The target is YerC-YecD, a TrpR-like protein from the Terrabacteria group; the sequence shown may be just one domain of it. Its binding site is mostly helical, with hydrophobic side chains flanked by charged residues and loops.

Target sequence: MPDMNEQVDYICDIFSKANNKEDVLSILEDVCTTKELDAIFQRFKIAQMLRDGLTFSKIEELTGISSTTITRVSKCLKNGQGYKKVFNEFDIKIKY

Starting minibinder: SSLLEDDLTPKQRAMLFALKTAAVMGMAVKVILKEKAKKKGDGDDDEIDKKAKSFAKDLFKDQLDFYLDEYLNNDDDDDDEEEEEEEEG

A model of the two together, with the target as the first chain:
């Protein structure tokens, strides 16, 4: 069974070739369904909402996303490094 | 029955989604950072590439660490849980 960390490293090398919006869109259309892309975007939107101080109940109202998913995003935001880098290191803000 | 018609178990689907998330967001962050650097007239493409790659690895690892069997799907699940544990009596 392949090592998933090695697979991420390999994929990161591939996406290093995508340096503009057009290349990114072409790759995304080939590897993801529209449903998958929406699910990814929603998770980052939820992470921004959580950073803004919105309650789980309000986030469910605004997005329709289950509390299970909101909990998962909250754990990653609180205990992980990825979402923290987006908001703190890269200073990227997600509009919702 | 419908689970057996897919080639992937729920866990494999969750891991694939985590991999796609890392790839998609790594590319997006890279493009965003390069656009920001270009507007400032101050960019180091090699450092941005390293930051985006490190971010994608961190994002994937976060999802693996918190994405075990308990994170089986992406949001298509109709089964919503209520978060009402504040009053235990």
């Amino acid at each position: 069974m392949p090592d998933m960390n090695e697979q991420v490293d390999y994929i990161c090398d591939i996406f290093s070739k995508a340096n503009n919006k057009e290349d990114v869109l072409s790759i995304l259309e080939d590897v993801c369904t529209t449903k998958e892309l929406d699910a990814i975007f929603q998770r980052f939107k939820i992470a921004q909402m959580l950073r803004d101080g919105l309650t789980f109940s309000k986030i469910e109202e605004l997005t329709g996303i289950s509390s299970t998913t909101i909990t998962r995003v909250s754990k990653c935001l609180k205990n992980g490094q990825g979402y923290k880098k987006v908001f703190n290191e890269f200073d990227i803000k997600i509009k919702y | 029955s419908s689970l057996l018609e897919d080639d992937l178990t729920p866990k494999q689907r969750a891991m694939l989604f985590a991999l796609k998330t890392a790839a998609v967001m790594g590319m997006a962050v890279k493009v965003i950072l390069k656009e920001k650097a270009k507007k400032k007239g101050d960019g180091d493409d090699d450092e941005i590439d390293k930051k985006a790659k490190s971010f994608a690895k961190d994002l994937f690892k976060d999802q693996l660490d918190f994405y075990l069997d308990e994170y089986l799907n992406n949001d298509d699940d109709d089964d919503d849980e209520e978060e009402e544990e504040e009053e235990e009596g």

All structures and outcomes here are computed predictions, untested in the laboratory. Each round makes substitutions in the binder and compares the result with the reference, the best design so far.

## Round 1

Problem: Binder Thr21 packs against target Ile40, while Asp49 has no steady contact. What follows from changing threonine 21 to serine and aspartate 49 to asparagine?

Solution: Predicted affinity holds level, and the reference stays. Ser21 still reaches target Ile40, suggesting that threonine's methyl group matters little here.

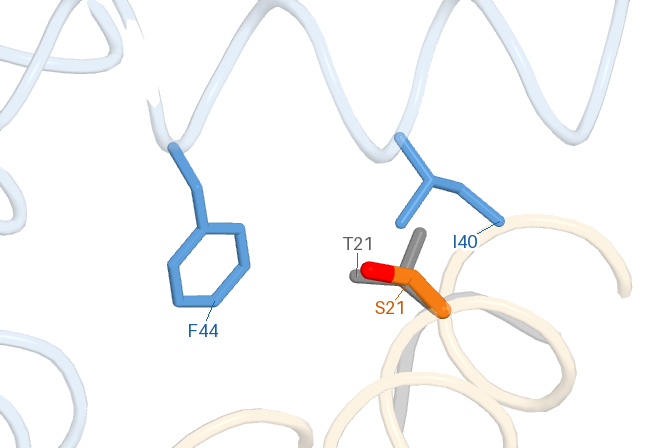
Threonine 21 to serine near target Ile40 and Phe44, with the old side chain gray, the new one orange and target residues blue. Dashes in these pictures mark polar contacts in a single prediction; the text goes by what most predictions agree on, which may be fewer bonds.

## Round 2

Problem: Binder Met27 touches target Phe15, Ala18, Val24 and Ile27; Phe60 touches target Met4 and Val8; Phe66 touches target Cys76; Glu85 has no steady partner. How do methionine 27 to leucine, phenylalanine 60 to leucine, phenylalanine 66 to asparagine and glutamate 85 to aspartate fare?

Solution: The design comes out ahead in the prediction and becomes the reference. Leu27 meets target Phe15 and Leu28, Leu60 keeps its partners, and Asn66 only grazes the target. Binder Met25 gains target Arg43 and Tyr83. The hydrophobic face may seat better, though no single substitution can be credited.

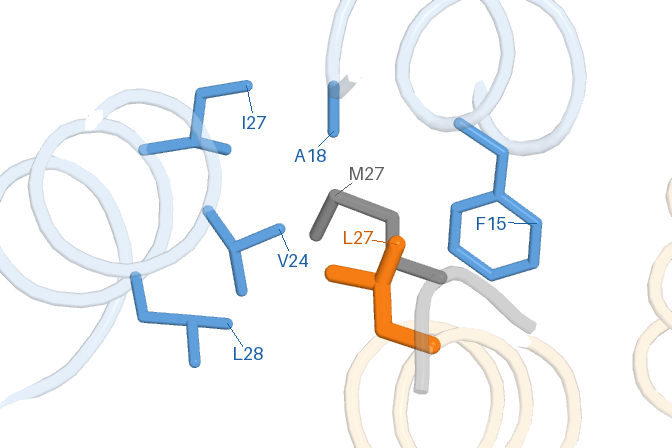
Methionine 27 to leucine among target Phe15, Ala18, Val24, Ile27 and Leu28.

## Round 3

Problem: Binder Lys30 hydrogen-bonds to the target backbone at Phe15 and Ala18, and Phe55 rests on target Gly82, Val86 and Phe90. Binder Gln63 brushes target Cys76, and Leu64 touches target Met4. What comes of lysine 30 to arginine, phenylalanine 55 to tryptophan, glutamine 63 to lysine and leucine 64 to methionine?

Solution: Predicted affinity falls sharply, and no reliable complex emerges. Larger side chains at 30 or 55 may not fit.

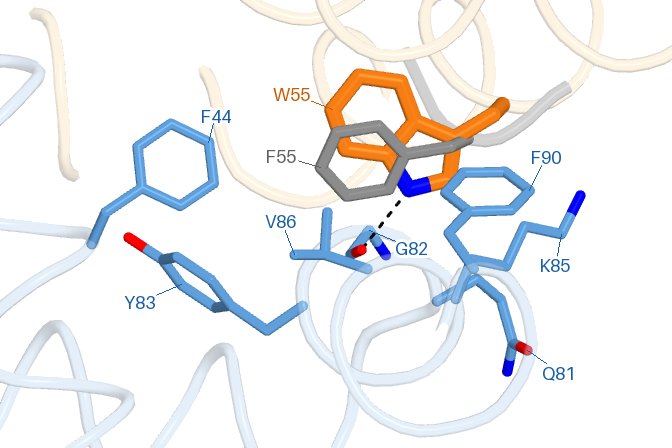
Phenylalanine 55 to tryptophan near target Gly82, Val86 and Phe90.

## Round 4

Problem: Binder Lys30 bonds to the target backbone, and Gln63 skims target Cys76. What about lysine 30 to tryptophan with glutamine 63 to leucine?

Solution: The pair is expected to hurt badly, leaving the binder's placement uncertain. A rigid indole probably cannot reach backbone carbonyls as lysine's amine does.

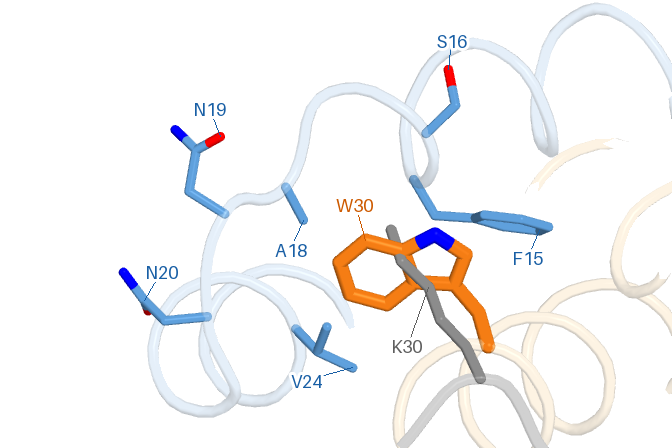
Lysine 30 to tryptophan beside target Phe15, Ser16 and Ala18.

## Round 5

Problem: Binder Thr21 touches target Ile40, and Lys36 hydrogen-bonds to the target backbone at Phe90 and Asp91. What do threonine 21 to serine and lysine 36 to glutamine do?

Solution: The modelled interaction gets weaker. Ser21 keeps its contact, but Gln36 loses the hydrogen bonds. Since Ser21 was tolerated earlier, that loss is the likelier cause.

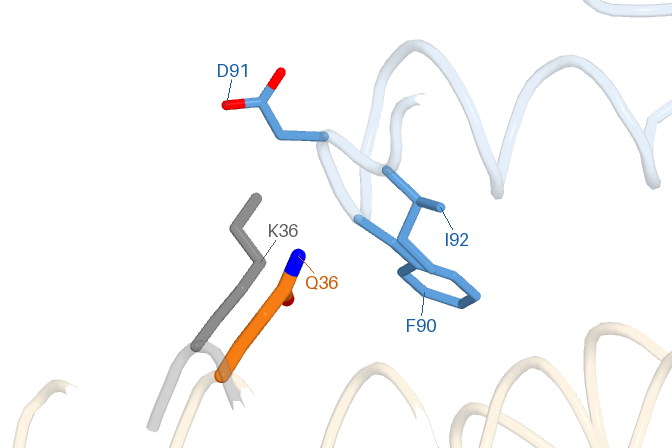
Lysine 36 to glutamine near target Phe90, Asp91 and Ile92.

## Round 6

Problem: Binder Leu4 has no steady contact, and Asn66 grazes target Arg72, Lys75 and Cys76. How do leucine 4 to tyrosine and asparagine 66 to methionine compare?

Solution: Predicted affinity rises, and both are carried forward. Met66 packs against those target residues, and binder Tyr67 and Glu70 now reach target Arg72. Tyr4 finds no partner, so the likelier contributor is methionine, whose flexible chain can lie along the nonpolar stems of arginine and lysine.

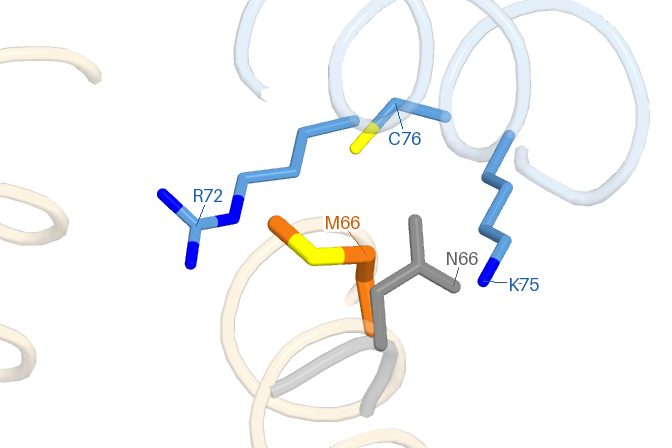
Asparagine 66 to methionine beside target Arg72, Lys75 and Cys76.

## Round 7

Problem: Binder Leu27 contacts target Phe15 and Val24, Leu33 target Phe90 and Ile92, Phe55 target Gly82, Val86 and Phe90, and Leu60 target Val8. What follows from leucine 27 to tyrosine, leucine 33 to isoleucine, phenylalanine 55 to tyrosine and leucine 60 to isoleucine?

Solution: The design comes out far behind in the prediction, with no trustworthy arrangement. The tyrosines may force bulk and hydroxyl groups into nonpolar spaces.

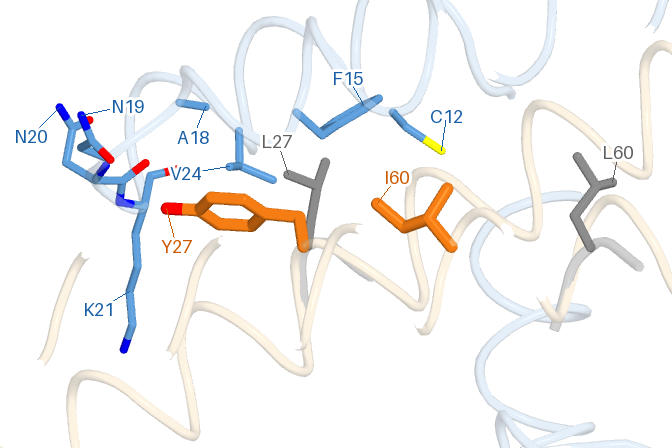
Leucine 27 to tyrosine and leucine 60 to isoleucine, with target Cys12, Phe15 and Val24.

## Round 8

Problem: Binder Ala28 lightly touches target Phe41 and Phe44, and Lys51 lies against target Phe90. What happens with alanine 28 to arginine and lysine 51 to arginine?

Solution: These are expected to reduce affinity greatly, and the docking becomes uncertain. Arg28 is the likelier cause, putting a long, charged chain where a methyl group faced aromatic rings.

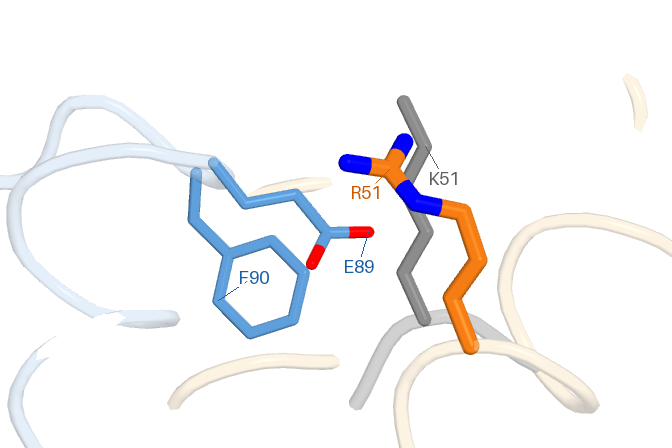
Lysine 51 to arginine near target Glu89 and Phe90.

## Round 9

Problem: Binder Leu19 touches target Ile11, and Lys30 bonds to the target backbone at Phe15, Ser16 and Ala18. What is the effect of leucine 19 to asparagine and lysine 30 to tryptophan?

Solution: Predicted affinity falls steeply, without a dependable complex. Every replacement of Lys30 has accompanied this result, which implicates its hydrogen bonds, though it was never changed alone.

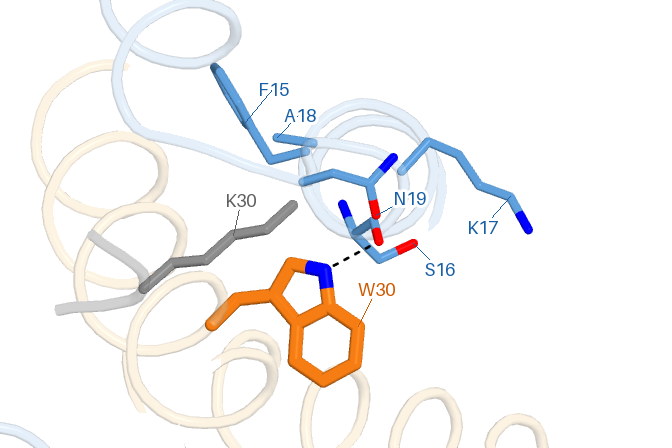
Lysine 30 to tryptophan along target Phe15 through Asn19.

## Round 10

Problem: Binder Phe55 sits on target Gly82, Val86 and Phe90, and Leu60 on target Val8. How do phenylalanine 55 to leucine and leucine 60 to tyrosine fare?

Solution: The pair is expected to hurt. Leu55 keeps the same partners and Tyr60 adds target Met4, but binder Met25 loses target Arg43 and Tyr83, and Leu33 loses target Ile92. The new shapes may unsettle packing elsewhere.

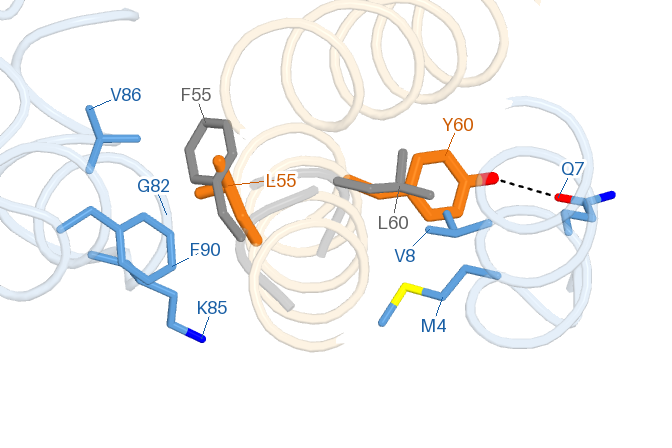
Phenylalanine 55 to leucine and leucine 60 to tyrosine, with target Met4, Val8, Val86 and Phe90.

## Round 11

Problem: Binder Val24 nestles among target Leu28, Leu37, Ile40 and Phe41, while Met25 spans target Ile40, Arg43, Phe44 and Tyr83. What do valine 24 to tyrosine and methionine 25 to serine do?

Solution: The modelled interaction gets much weaker. Tyr24 loses target Phe41, and Ser25 retains only target Phe44. Tyrosine probably crowds its pocket while serine leaves a gap.

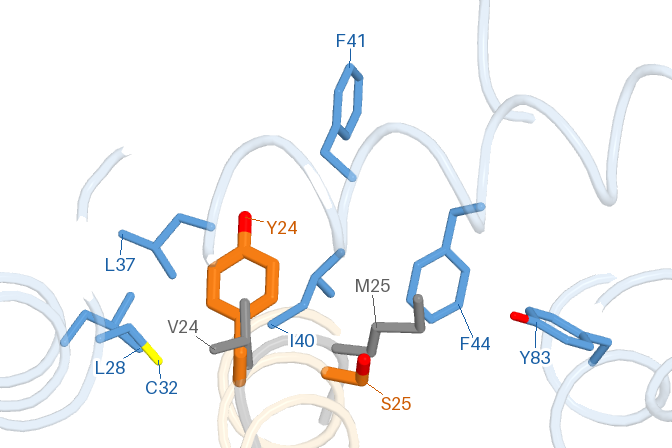
Valine 24 to tyrosine and methionine 25 to serine among target Leu28, Ile40, Phe41 and Phe44.

## Round 12

Problem: Binder Leu27 touches target Phe15 and Val24, Ile32 target Ile92, and Leu60 target Val8; Lys34 brushes target Asn19. What comes of leucine 27 to isoleucine, isoleucine 32 to glutamate, lysine 34 to leucine and leucine 60 to phenylalanine?

Solution: A large fall in affinity is predicted. The substituted positions keep their partners, though binder Met25 and Leu33 lose some of theirs. Glu32 may suffer from placing charge against hydrophobic target Ile92.

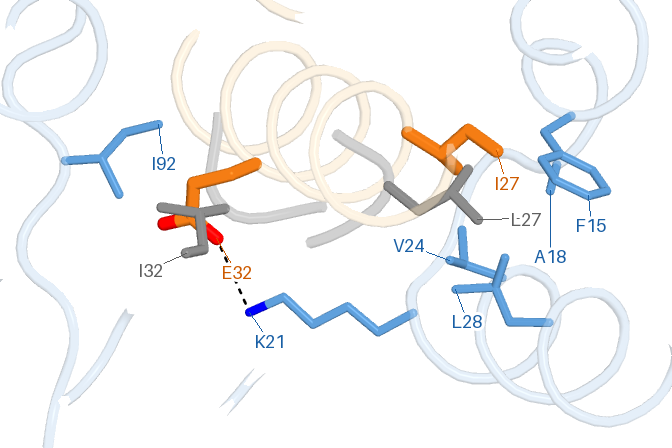
Leucine 27 to isoleucine and isoleucine 32 to glutamate, with target Phe15, Val24 and Ile92.

## Round 13

Problem: Binder Val24 contacts target Leu28, Leu37, Ile40 and Phe41, and Met66 contacts target Arg72, Lys75 and Cys76. What about valine 24 to leucine and methionine 66 to isoleucine?

Solution: In the prediction, this falls far behind. Leu24 trades target Phe41 for Cys32, and Ile66 loses target Arg72. Both larger residues tried at 24 miss target Phe41, suggesting a pocket sized for valine.

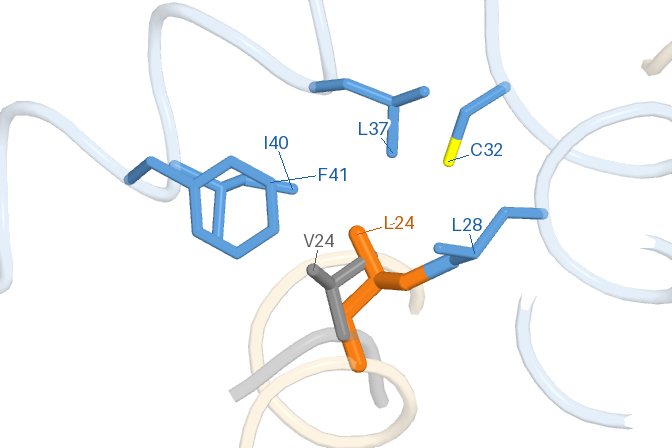
Valine 24 to leucine among target Leu28, Cys32, Leu37, Ile40 and Phe41.

## Round 14

Problem: Binder Ala23 just reaches target Ile11, and Lys36 bonds to the target backbone at Phe90 and Asp91. What follows from alanine 23 to leucine and lysine 36 to glutamine?

Solution: The pair is expected to enhance affinity and enters the reference. Leu23 packs against target Ile14, Phe15 and Val31. Binder Lys34 gains a hydrogen bond to the backbone of target Asn19, and Glu35 a salt bridge to target Lys21. Gln36 again loses its bonds, so filling hydrophobic space with Leu23 probably drives the gain.

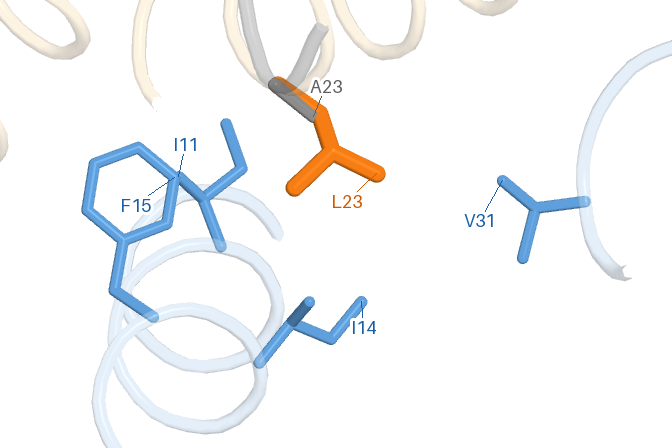
Alanine 23 to leucine among target Ile11, Ile14, Phe15 and Val31.

## Round 15

Problem: Binder Asp76 grazes target Thr68, and Glu81 has no steady contact. What do aspartate 76 to threonine and glutamate 81 to asparagine do?

Solution: The modelled interaction is essentially unchanged, so the reference stands. Neither new residue engages the target, which probably explains why.

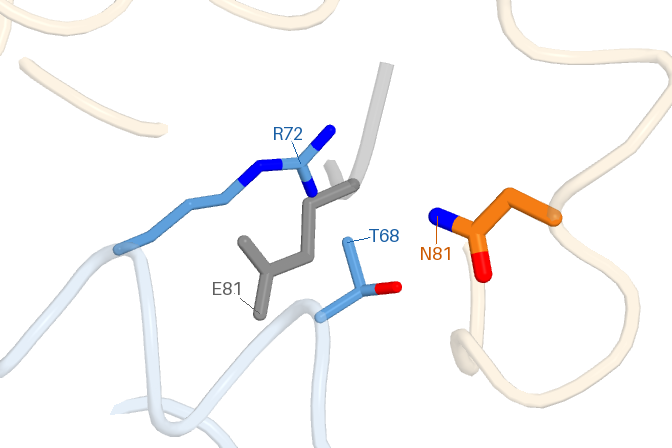
Glutamate 81 to asparagine with target Thr68 and Arg72, the old binder overlaid on the new pose.

## Round 16

Problem: Binder Met15 skims target Met4, and Leu19 touches target Gln7. How do methionine 15 to glutamine and leucine 19 to alanine compare?

Solution: The prediction is about even, and neither is kept. Gln15 brushes target Met1 and Gln7, and Ala19 brushes target Gln7 and Ile11. This edge seems to need little hydrophobic bulk.

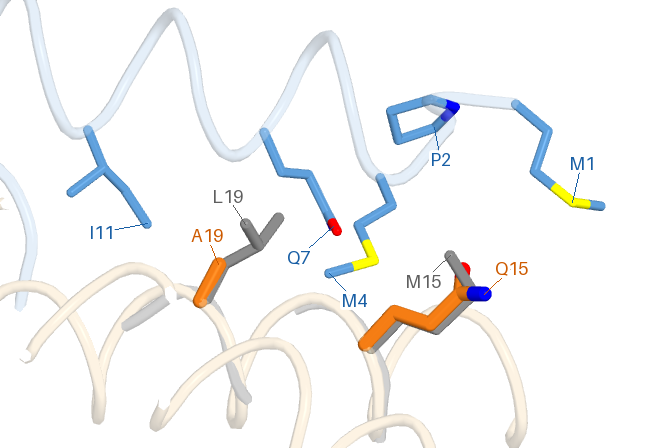
Leucine 19 to alanine and methionine 15 to glutamine near target Met1, Met4, Gln7 and Ile11.

## Round 17

Problem: Binder Phe17 covers target Ala39, Ile40 and Arg43, and Phe55 target Gly82, Val86 and Phe90; Glu81 and Glu86 lack steady contacts. What comes of phenylalanine 17 to isoleucine, phenylalanine 55 to leucine, glutamate 81 to isoleucine and glutamate 86 to aspartate?

Solution: Predicted affinity falls. The binder shifts, Ile17 trades target Ile40 for Glu36, and binder Lys11 approaches the like-charged target Arg72. Losing the broad aromatic rings may loosen the fit.

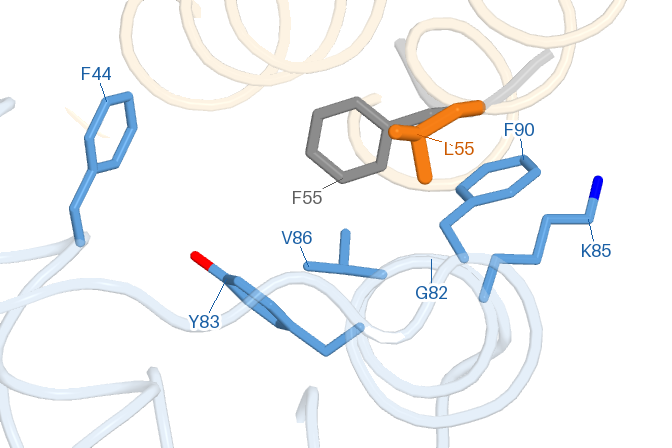
Phenylalanine 55 to leucine near target Gly82, Lys85, Val86 and Phe90.

## Round 18

Problem: Binder Val31 touches target Val24, Lys51 target Phe90, and Phe55 target Gly82, Val86 and Phe90; Asp78 has no steady partner. What happens with valine 31 to phenylalanine, lysine 51 to proline, phenylalanine 55 to histidine and aspartate 78 to phenylalanine?

Solution: The set is expected to hurt severely, and no credible complex forms. Proline may disrupt the binder's second helix, and histidine brings polarity to a hydrophobic patch.

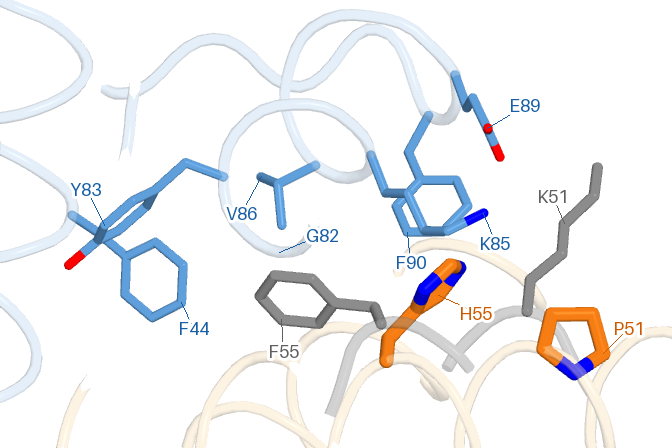
Phenylalanine 55 to histidine and lysine 51 to proline near target Gly82, Val86 and Phe90.

## What this target wants

The best design comes from round 14 and is predicted to bind far better than the start. It carries Tyr4, Leu23, Leu27, Gln36, Leu60, Met66 and Asp85.

Final sequence: SSLYEDDLTPKQRAMLFALKTALVMGLAVKVILKEQAKKKGDGDDDEIDKKAKSFAKDLLKDQLDMYLDEYLNNDDDDDDEEEEDEEEG

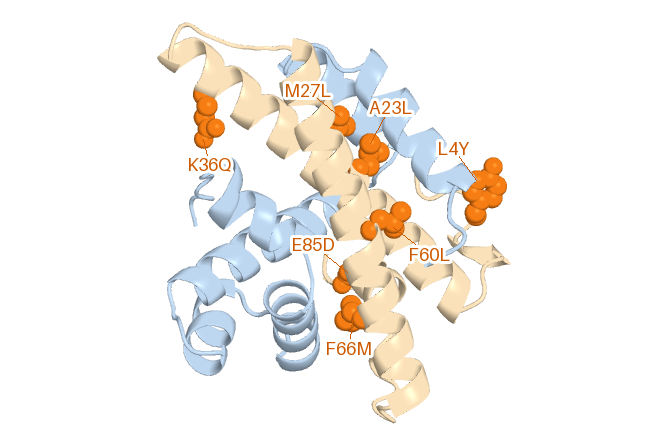
The final complex, with the target pale blue, the binder pale orange and side chains that differ from the start as orange spheres.

The predictions favor a closely fitted hydrophobic face on the binder's first helix: leucines at 23 and 27 against target Phe15, compact valine at 24 beside target Phe41, and long methionine at 25 reaching target Phe44 and Tyr83. On the second helix, they favor phenylalanine at 55 against target Val86 and Phe90, and methionine at 66 along target Arg72 through Cys76. Binder Lys30 appears worth keeping for its bonds to the target backbone, while positions 15, 19, 76 and 81 look tolerant.

Most substitutions came in groups, so individual preferences are inferred. The predictions argue against enlarging binder position 24, shrinking 25, replacing Lys30 or Phe55, adding charge at 28 or 32, and putting proline within a contacting helix.